# Designing a minibinder against a Vibrio HPt domain-containing protein

The target was an HPt domain-containing protein from Vibrio.

Target sequence: MLDFNTIKAMVDNDEDVIMVLLATYLEDYGDCVDKITTLVESHDWHELFLFSHSLKGTLKIIGENSVTQRLENIEHAARQNQAPLNEDLEHAKSELAAIQSQIQHYLANENAYE

Starting binder: DDLLDEFIAAFDRVLARADDLDDDLKEEVRDFYEDQIGFYERVYYRLKRRGEDPGEIERLMRSIGRYLPRLLDRLIDDARDREDEDDDDDDD

Co-folded model of the target and the binder:
Amino acid sequence: MLDFNTIKAMVDNDEDVIMVLLATYLEDYGDCVDKITTLVESHDWHELFLFSHSLKGTLKIIGENSVTQRLENIEHAARQNQAPLNEDLEHAKSELAAIQSQIQHYLANENAYE
Amino acid sequence: DDLLDEFIAAFDRVLARADDLDDDLKEEVRDFYEDQIGFYERVYYRLKRRGEDPGEIERLMRSIGRYLPRLLDRLIDDARDREDEDDDDDDD
Repeated sequence: MLDFNTIKAMVDNDEDVIMVLLATYLEDYGDCVDKITTLVESHDWHELFLFSHSLKGTLKIIGENSVTQRLENIEHAARQNQAPLNEDLEHAKSELAAIQSQIQHYLANENAYE
Repeated sequence: DDLLDEFIAAFDRVLARADDLDDDLKEEVRDFYEDQIGFYERVYYRLKRRGEDPGEIERLMRSIGRYLPRLLDRLIDDARDREDEDDDDDDD
């Protein structure tokens, strides 16, 4: 889950910066749950590794530090051409969907509450 | 002059703080630094592609350029805390 108060404090409450960070994440990873699901089902471990690594890095940039631990485990298994643990996959997909919902509501509420 | 040069200078000061970490932790810090550089460039080119005002692009990129080094600085602090705990517990 994202902590928007922490992000706001680090950017000196510059809402435009927050909006740009979050919009960039959504543009790149708005379908990440579907992408991970597809890559696991197709056993495409090389692409899963590349995608998990990139997603982890961007989540760390927007201040996420929980699901990134699950993504590290997924990335590690995929690098070894192994299926990730089901626990890591289930937890990661659930948290990523929640993070996407957080971001979507944040962006919509900013526009709505003008 | 260049926004990227200013940004890299801020990172160089932060990266120097990682010089005394174990190799695995230095690799983690370097990985995040590279991710931040890539992200910074992606934001910049998206703003330009969307036709954003050049003055607003500069303002936003300067603010992001202050934010990202702070994140790297915190990662280094966290890495130091992990290293200190391991060293204390694992010494022979």

All structures and binding outcomes here are a computer model's predictions, not measurements.

## L60→I

Swapping the binder's L60→I left predicted binding about the same, and the mutant was not kept. On helix 3, leucine had rested against the target's D16, V17 and V20. Isoleucine, which branches closer to the backbone, held only V20, apparently enough here.

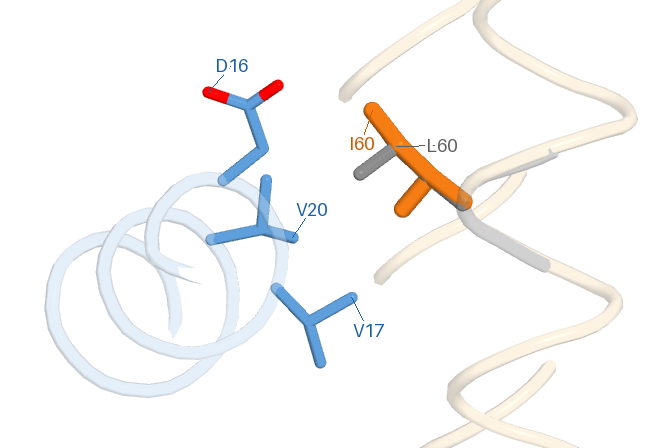
L60→I beside the target's D16, V17 and V20, with the old side chain gray, the new one orange and target residues blue. The close-ups each come from a single predicted structure, whose polar contacts are dashed; only those that persist from model to model count as bonds in the text.

## V43→I, R49→L and L60→A

With V43→I, R49→L and L60→A, predicted binding was far weaker. On helix 2, I43 kept the target's T24 but lost V20, while L49 could not continue arginine's salt bridge to the target's E27. A60 only grazed the target's V17. Thinner hydrophobic packing and the missing charge pair may both have mattered.

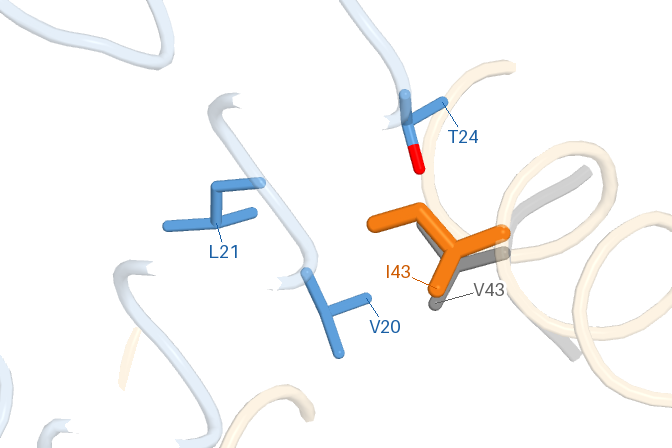
V43→I near the target's V20, L21 and T24.

## F39→V, R66→H and L71→R

The mutant carrying F39→V, R66→H and L71→R was much less likely to bind, by the model. The binder's F39 had spanned the target's L21, T24, T58 and I61, but valine reached only T58 and I61. R71 gave up leucine's packing against the target's I61 and hydrogen-bonded to the K60 backbone. Position 66 had no stable contact either way. The binder shifted, plausibly because its hydrophobic face had been depleted.

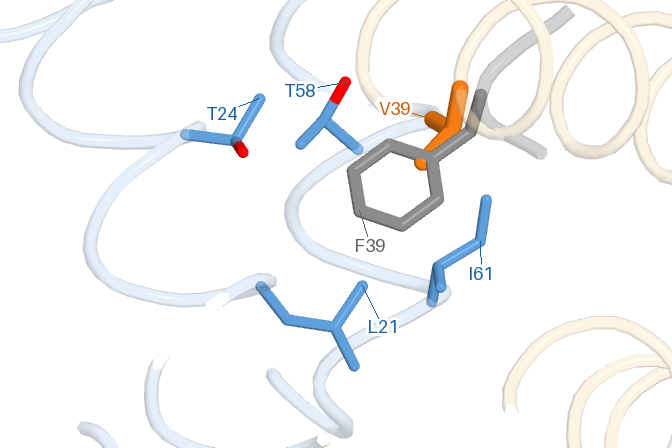
F39→V with the target's L21, T24, T58 and I61.

## E28→D, R59→V and R70→K

Together, E28→D, R59→V and R70→K were computed to be unfavorable. V59 lost arginine's salt bridges to the target's D14 and D16. The binder's R70 had paired with the target's D12 and both packed against M10 and hydrogen-bonded to its backbone, whereas lysine merely brushed them. Position 28 lost a faint touch on the target's K60. Poorer pairing with the acidic patch may explain the decline.

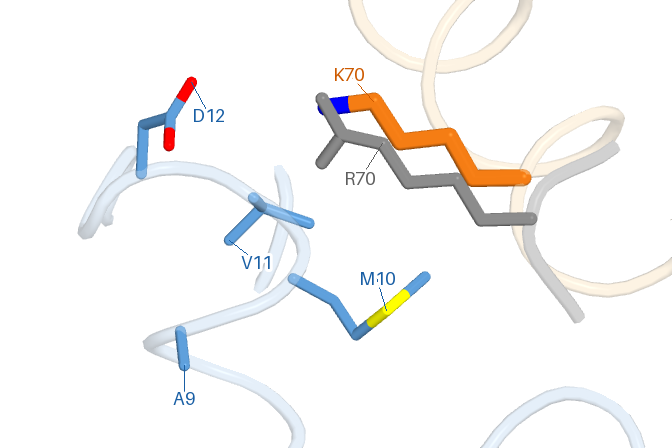
R70→K beside the target's M10, V11 and D12.

## L60→G, R66→H and R70→L

Predicted binding became far weaker with L60→G, R66→H and R70→L. Glycine left almost nothing of the packing at position 60, L70 made no lasting contact, and H66 stayed unengaged. The binder moved on the target. Glycine also tends to destabilize helices, a possible further cost.

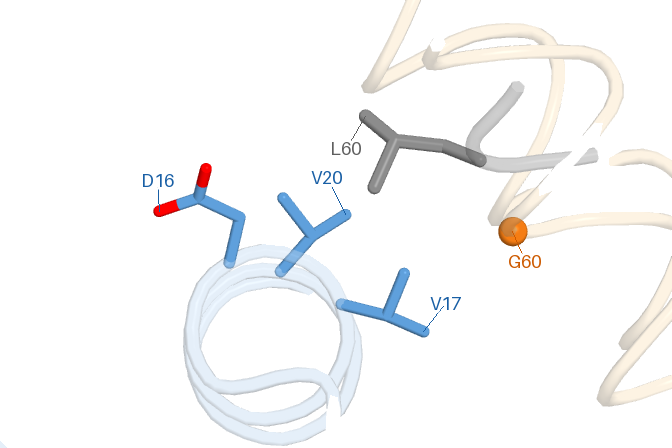
L60→G facing the target's D16, V17 and V20.

## V43→T, I64→T and L71→A

The swaps V43→T, I64→T and L71→A made the binder far less likely to bind, by the model. T43 only skimmed the target's V20 and T24, where valine had packed, and position 64 remained marginal. A71 lost the target's I61 and scarcely reached M10. Each swap reduced greasy surface, so the damage may have been shared.

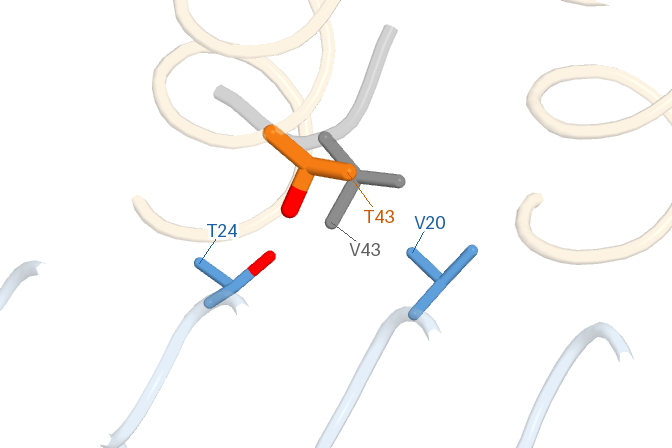
V43→T next to the target's V20 and T24.

## R70→Q

R70→Q alone was computed to be roughly neutral and was not carried forward. Glutamine lost the salt bridge to the target's D12 and the hydrogen bond to M10, keeping only a light touch. Arginine's contacts thus seemed dispensable, suggesting that the other swaps contributed to the declines seen with K70 and L70.

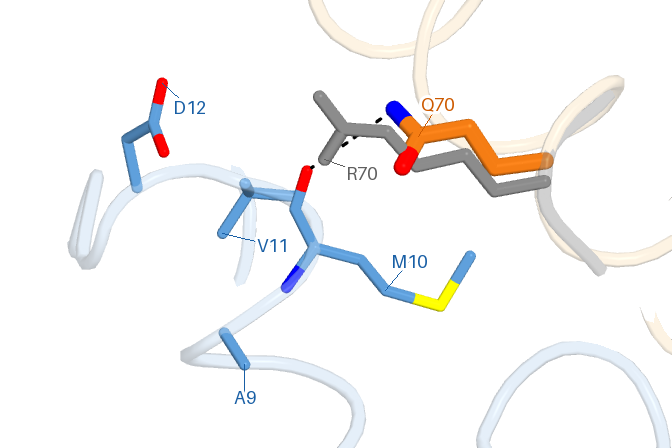
R70→Q near the target's M10, V11 and D12.

## I64→V

Predicted binding hardly changed with I64→V, so the starting binder remained the best design so far. Isoleucine had only grazed the target's V17, V20 and L21, and valine still grazed V17 and L21. There was probably little packing to lose.

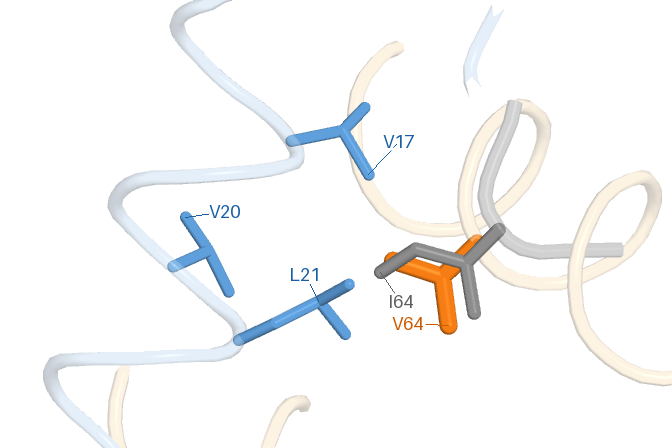
I64→V opposite the target's V17, V20 and L21.

## E28→P, F32→L and R42→M

Combining E28→P, F32→L and R42→M was computed to be strongly unfavorable. The binder's F32 had lain against the target's K60 and I61, but leucine just brushed K60. M42 lost arginine's salt bridge to the target's D28 and hydrogen bond to T58. P28 made no lasting contact, and proline may have distorted helix 2. No swap could be singled out.

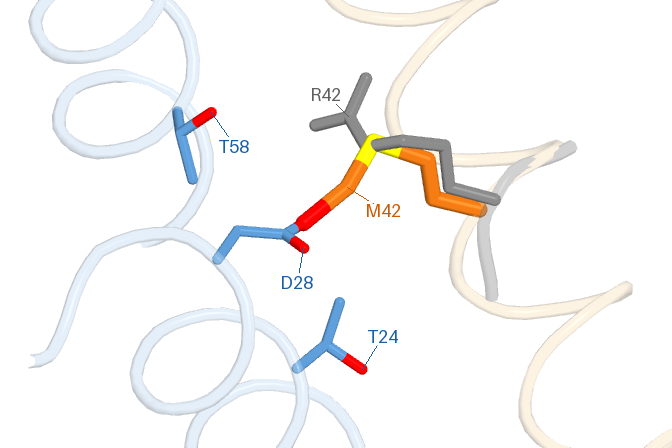
R42→M with the target's T24, D28 and T58.

## S63→R

With S63→R, predicted binding was stronger, and this mutant became the best design so far. Serine, on helix 3, had hardly reached the target's D14 and V17. Arginine lay against D14 and formed a salt bridge, its long, positive side chain apparently suiting this acidic loop residue.

Nearby, the binder's Y67 traded packing on the target's M10 and L21 for a hydrogen bond to D14, and R59 lost its bridge to D16. The binder's L47 and I64 settled against the target's V20 and V17, respectively.

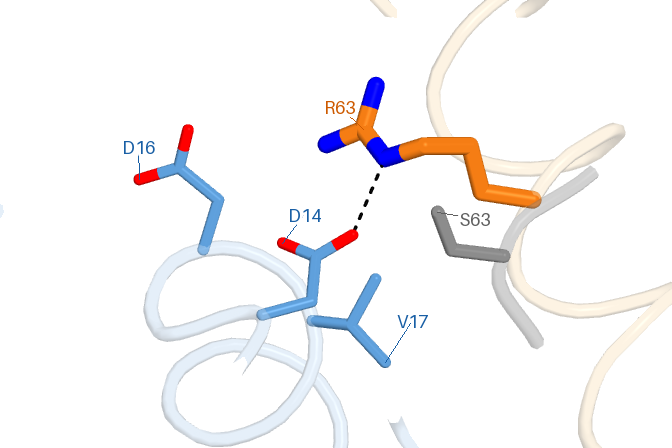
S63→R beside the target's D14, D16 and V17.

## R63→N, Y67→F and L68→K

After R63→N, Y67→F and L68→K, the binder was far less likely to bind, by the model. No reliable placement emerged, so the new contacts were unknown. Asparagine removed the charge that had paired with the target's D14, and phenylalanine lacked the hydroxyl of Y67, which had hydrogen-bonded to D14 and the V11 backbone. Lysine put a charge where leucine had skimmed the target's M10 and I61. Any of these could have contributed.

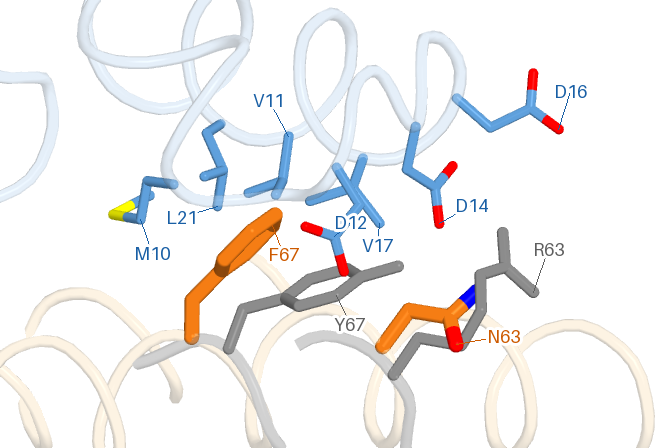
Y67→F and R63→N laid onto the earlier pose, near the target's M10, V11, D14 and V17.

## I64→K, Y67→R and D92→F

Introducing I64→K, Y67→R and D92→F gave much weaker predicted binding. The binder's I64 had packed against the target's V17 and L21, and Y67 against V11, D14 and V17. Neither replacement held on, and the binder was repositioned. Position 92, in the tail, stayed out of contact. This largely nonpolar surface probably offered little to charged side chains.

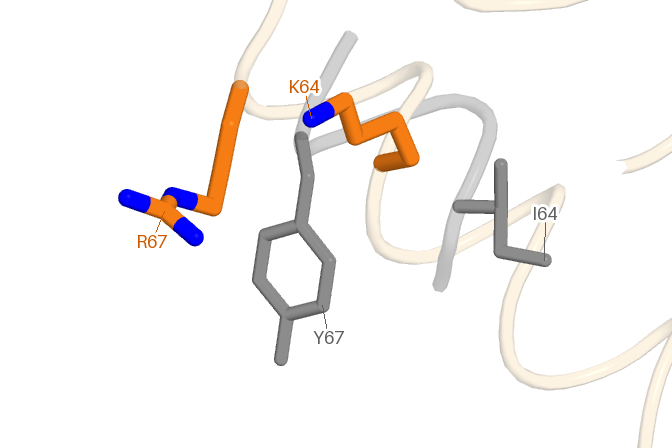
Y67→R and I64→K, with the old binder laid onto the new pose and no target residue close enough to draw.

## D35→S, V43→N and D81→E

The mutant with D35→S, V43→N and D81→E was predicted to bind more tightly and became the best design so far, with R63 retained. N43 preserved valine's packing against the target's V20 and T24 and added a hydrogen bond to the T24 side chain's neighborhood through its polar amide. S35 sat against the target's G57 as aspartate had, and position 81 remained off the interface. The new hydrogen bond was a plausible benefit, but no swap was tested alone.

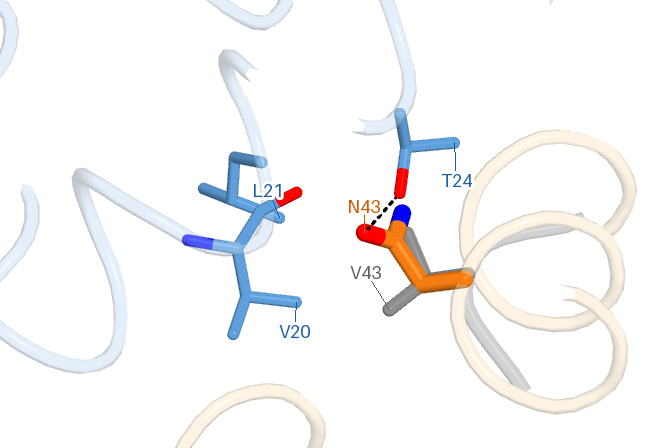
V43→N near the target's V20, L21 and T24.

## R63→K

R63→K was computed to be strongly unfavorable, despite conserving the charge. Lysine formed salt bridges with the target's D14 and D16 but packed against D16 instead of D14. The pose changed, and the binder's F32, F39 and R46 lost their packing on the target's K60, T58 and T24, respectively. Arginine's reach and flat guanidinium group may have mattered as much as its charge.

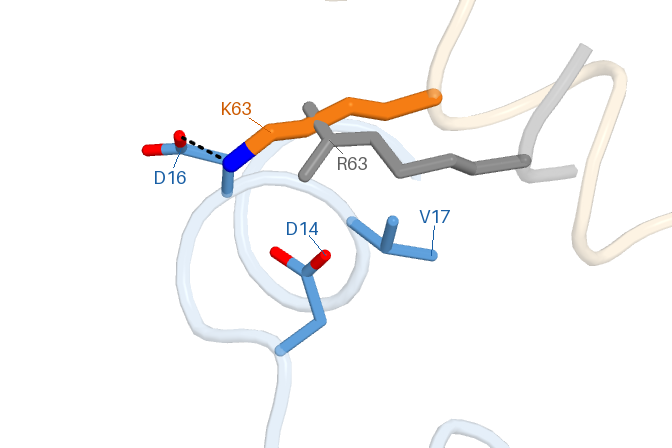
R63→K with the target's D14, D16 and V17.

## D31→Q, N43→E and R50→I

Predicted binding was far weaker with D31→Q, N43→E and R50→I. E43 lost asparagine's hold on the target's V20 and T24, and I50 lost a salt bridge to the target's E27. In the shifted complex, Q31 hydrogen-bonded to the target's S54, but this evidently did not compensate. Making helix 2 more negative may have been costly opposite the target's E27 and D28.

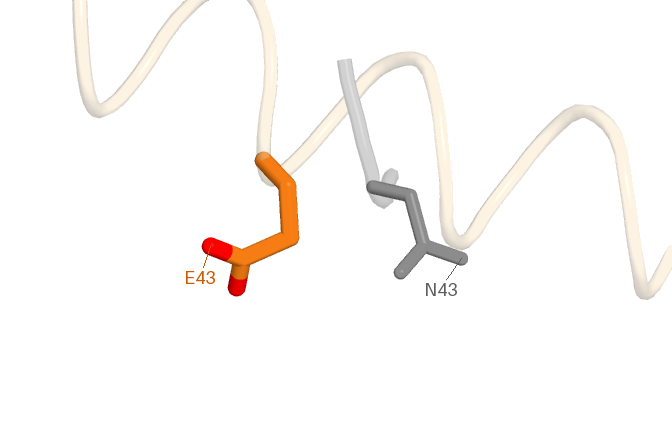
N43→E, with the old binder laid onto the new pose and no target residue near enough to show.

## L71→F

The single swap L71→F made the binder much less likely to bind, by the model. Leucine had packed against the target's M10 and I61, while phenylalanine kept only M10. Arginine and alanine had also lost I61, suggesting that this site needed leucine's shape as well as its hydrophobicity.

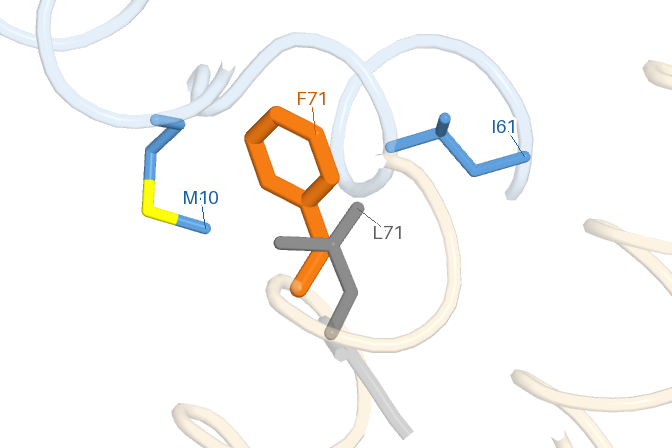
L71→F beside the target's M10 and I61.

## R42→A, R46→T and L68→F

With R42→A, R46→T and L68→F, predicted binding was essentially unchanged, and the swaps were not kept. A42 lost arginine's links to the target's D28 and T58. T46 replaced a salt bridge to the target's E27 with hydrogen bonds to T24 and E27. F68 packed against the target's L21 and I61, where leucine had only grazed I61. Gains may have offset losses, and R42 did not appear indispensable.

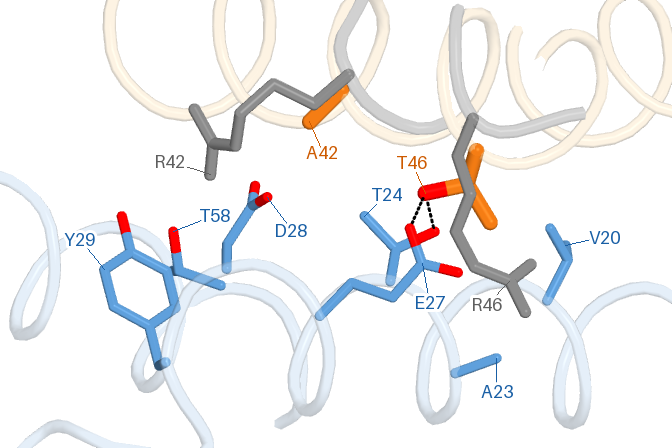
R46→T and R42→A near the target's T24, E27, D28 and T58.

## What this target wants from a binder

The best design overall carried D35→S, V43→N, S63→R and D81→E, and was predicted to bind more tightly than the starting binder.

Final binder: DDLLDEFIAAFDRVLARADDLDDDLKEEVRDFYESQIGFYERNYYRLKRRGEDPGEIERLMRRIGRYLPRLLDRLIDDAREREDEDDDDDDD

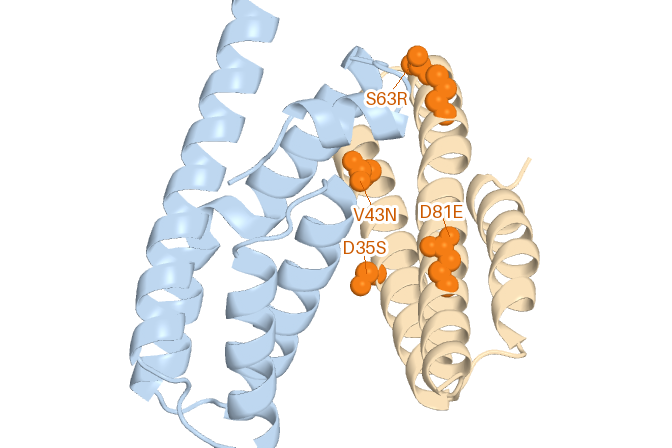
The final complex, with the target pale blue, the binder pale orange and side chains that differ from the start as orange spheres.

The predictions favor a well-fitted hydrophobic core on helices 2 and 3. The binder's F32 and F39 cover the target's I61 and its surroundings, L60 and I64 meet V17, V20 and L21, and L71 spans M10 and I61. Isoleucine at 60 and valine at 64 were tolerated in the starting binder.

Around that core, they favor the binder's R63 and Y67 against the target's D14, and a neutral amide at 43 against T24, though N43 and Y67 were never varied alone. Arginines on helix 2 complement the target's E27 and D28, but R42 and R46 seemed replaceable alongside F68, as did R70 on its own.

The clearest swaps to avoid are R63→K and L71→F. Combined swaps also argue against sharply shrinking the core side chains, placing charges among them, or adding negative charge opposite the target's acidic residues.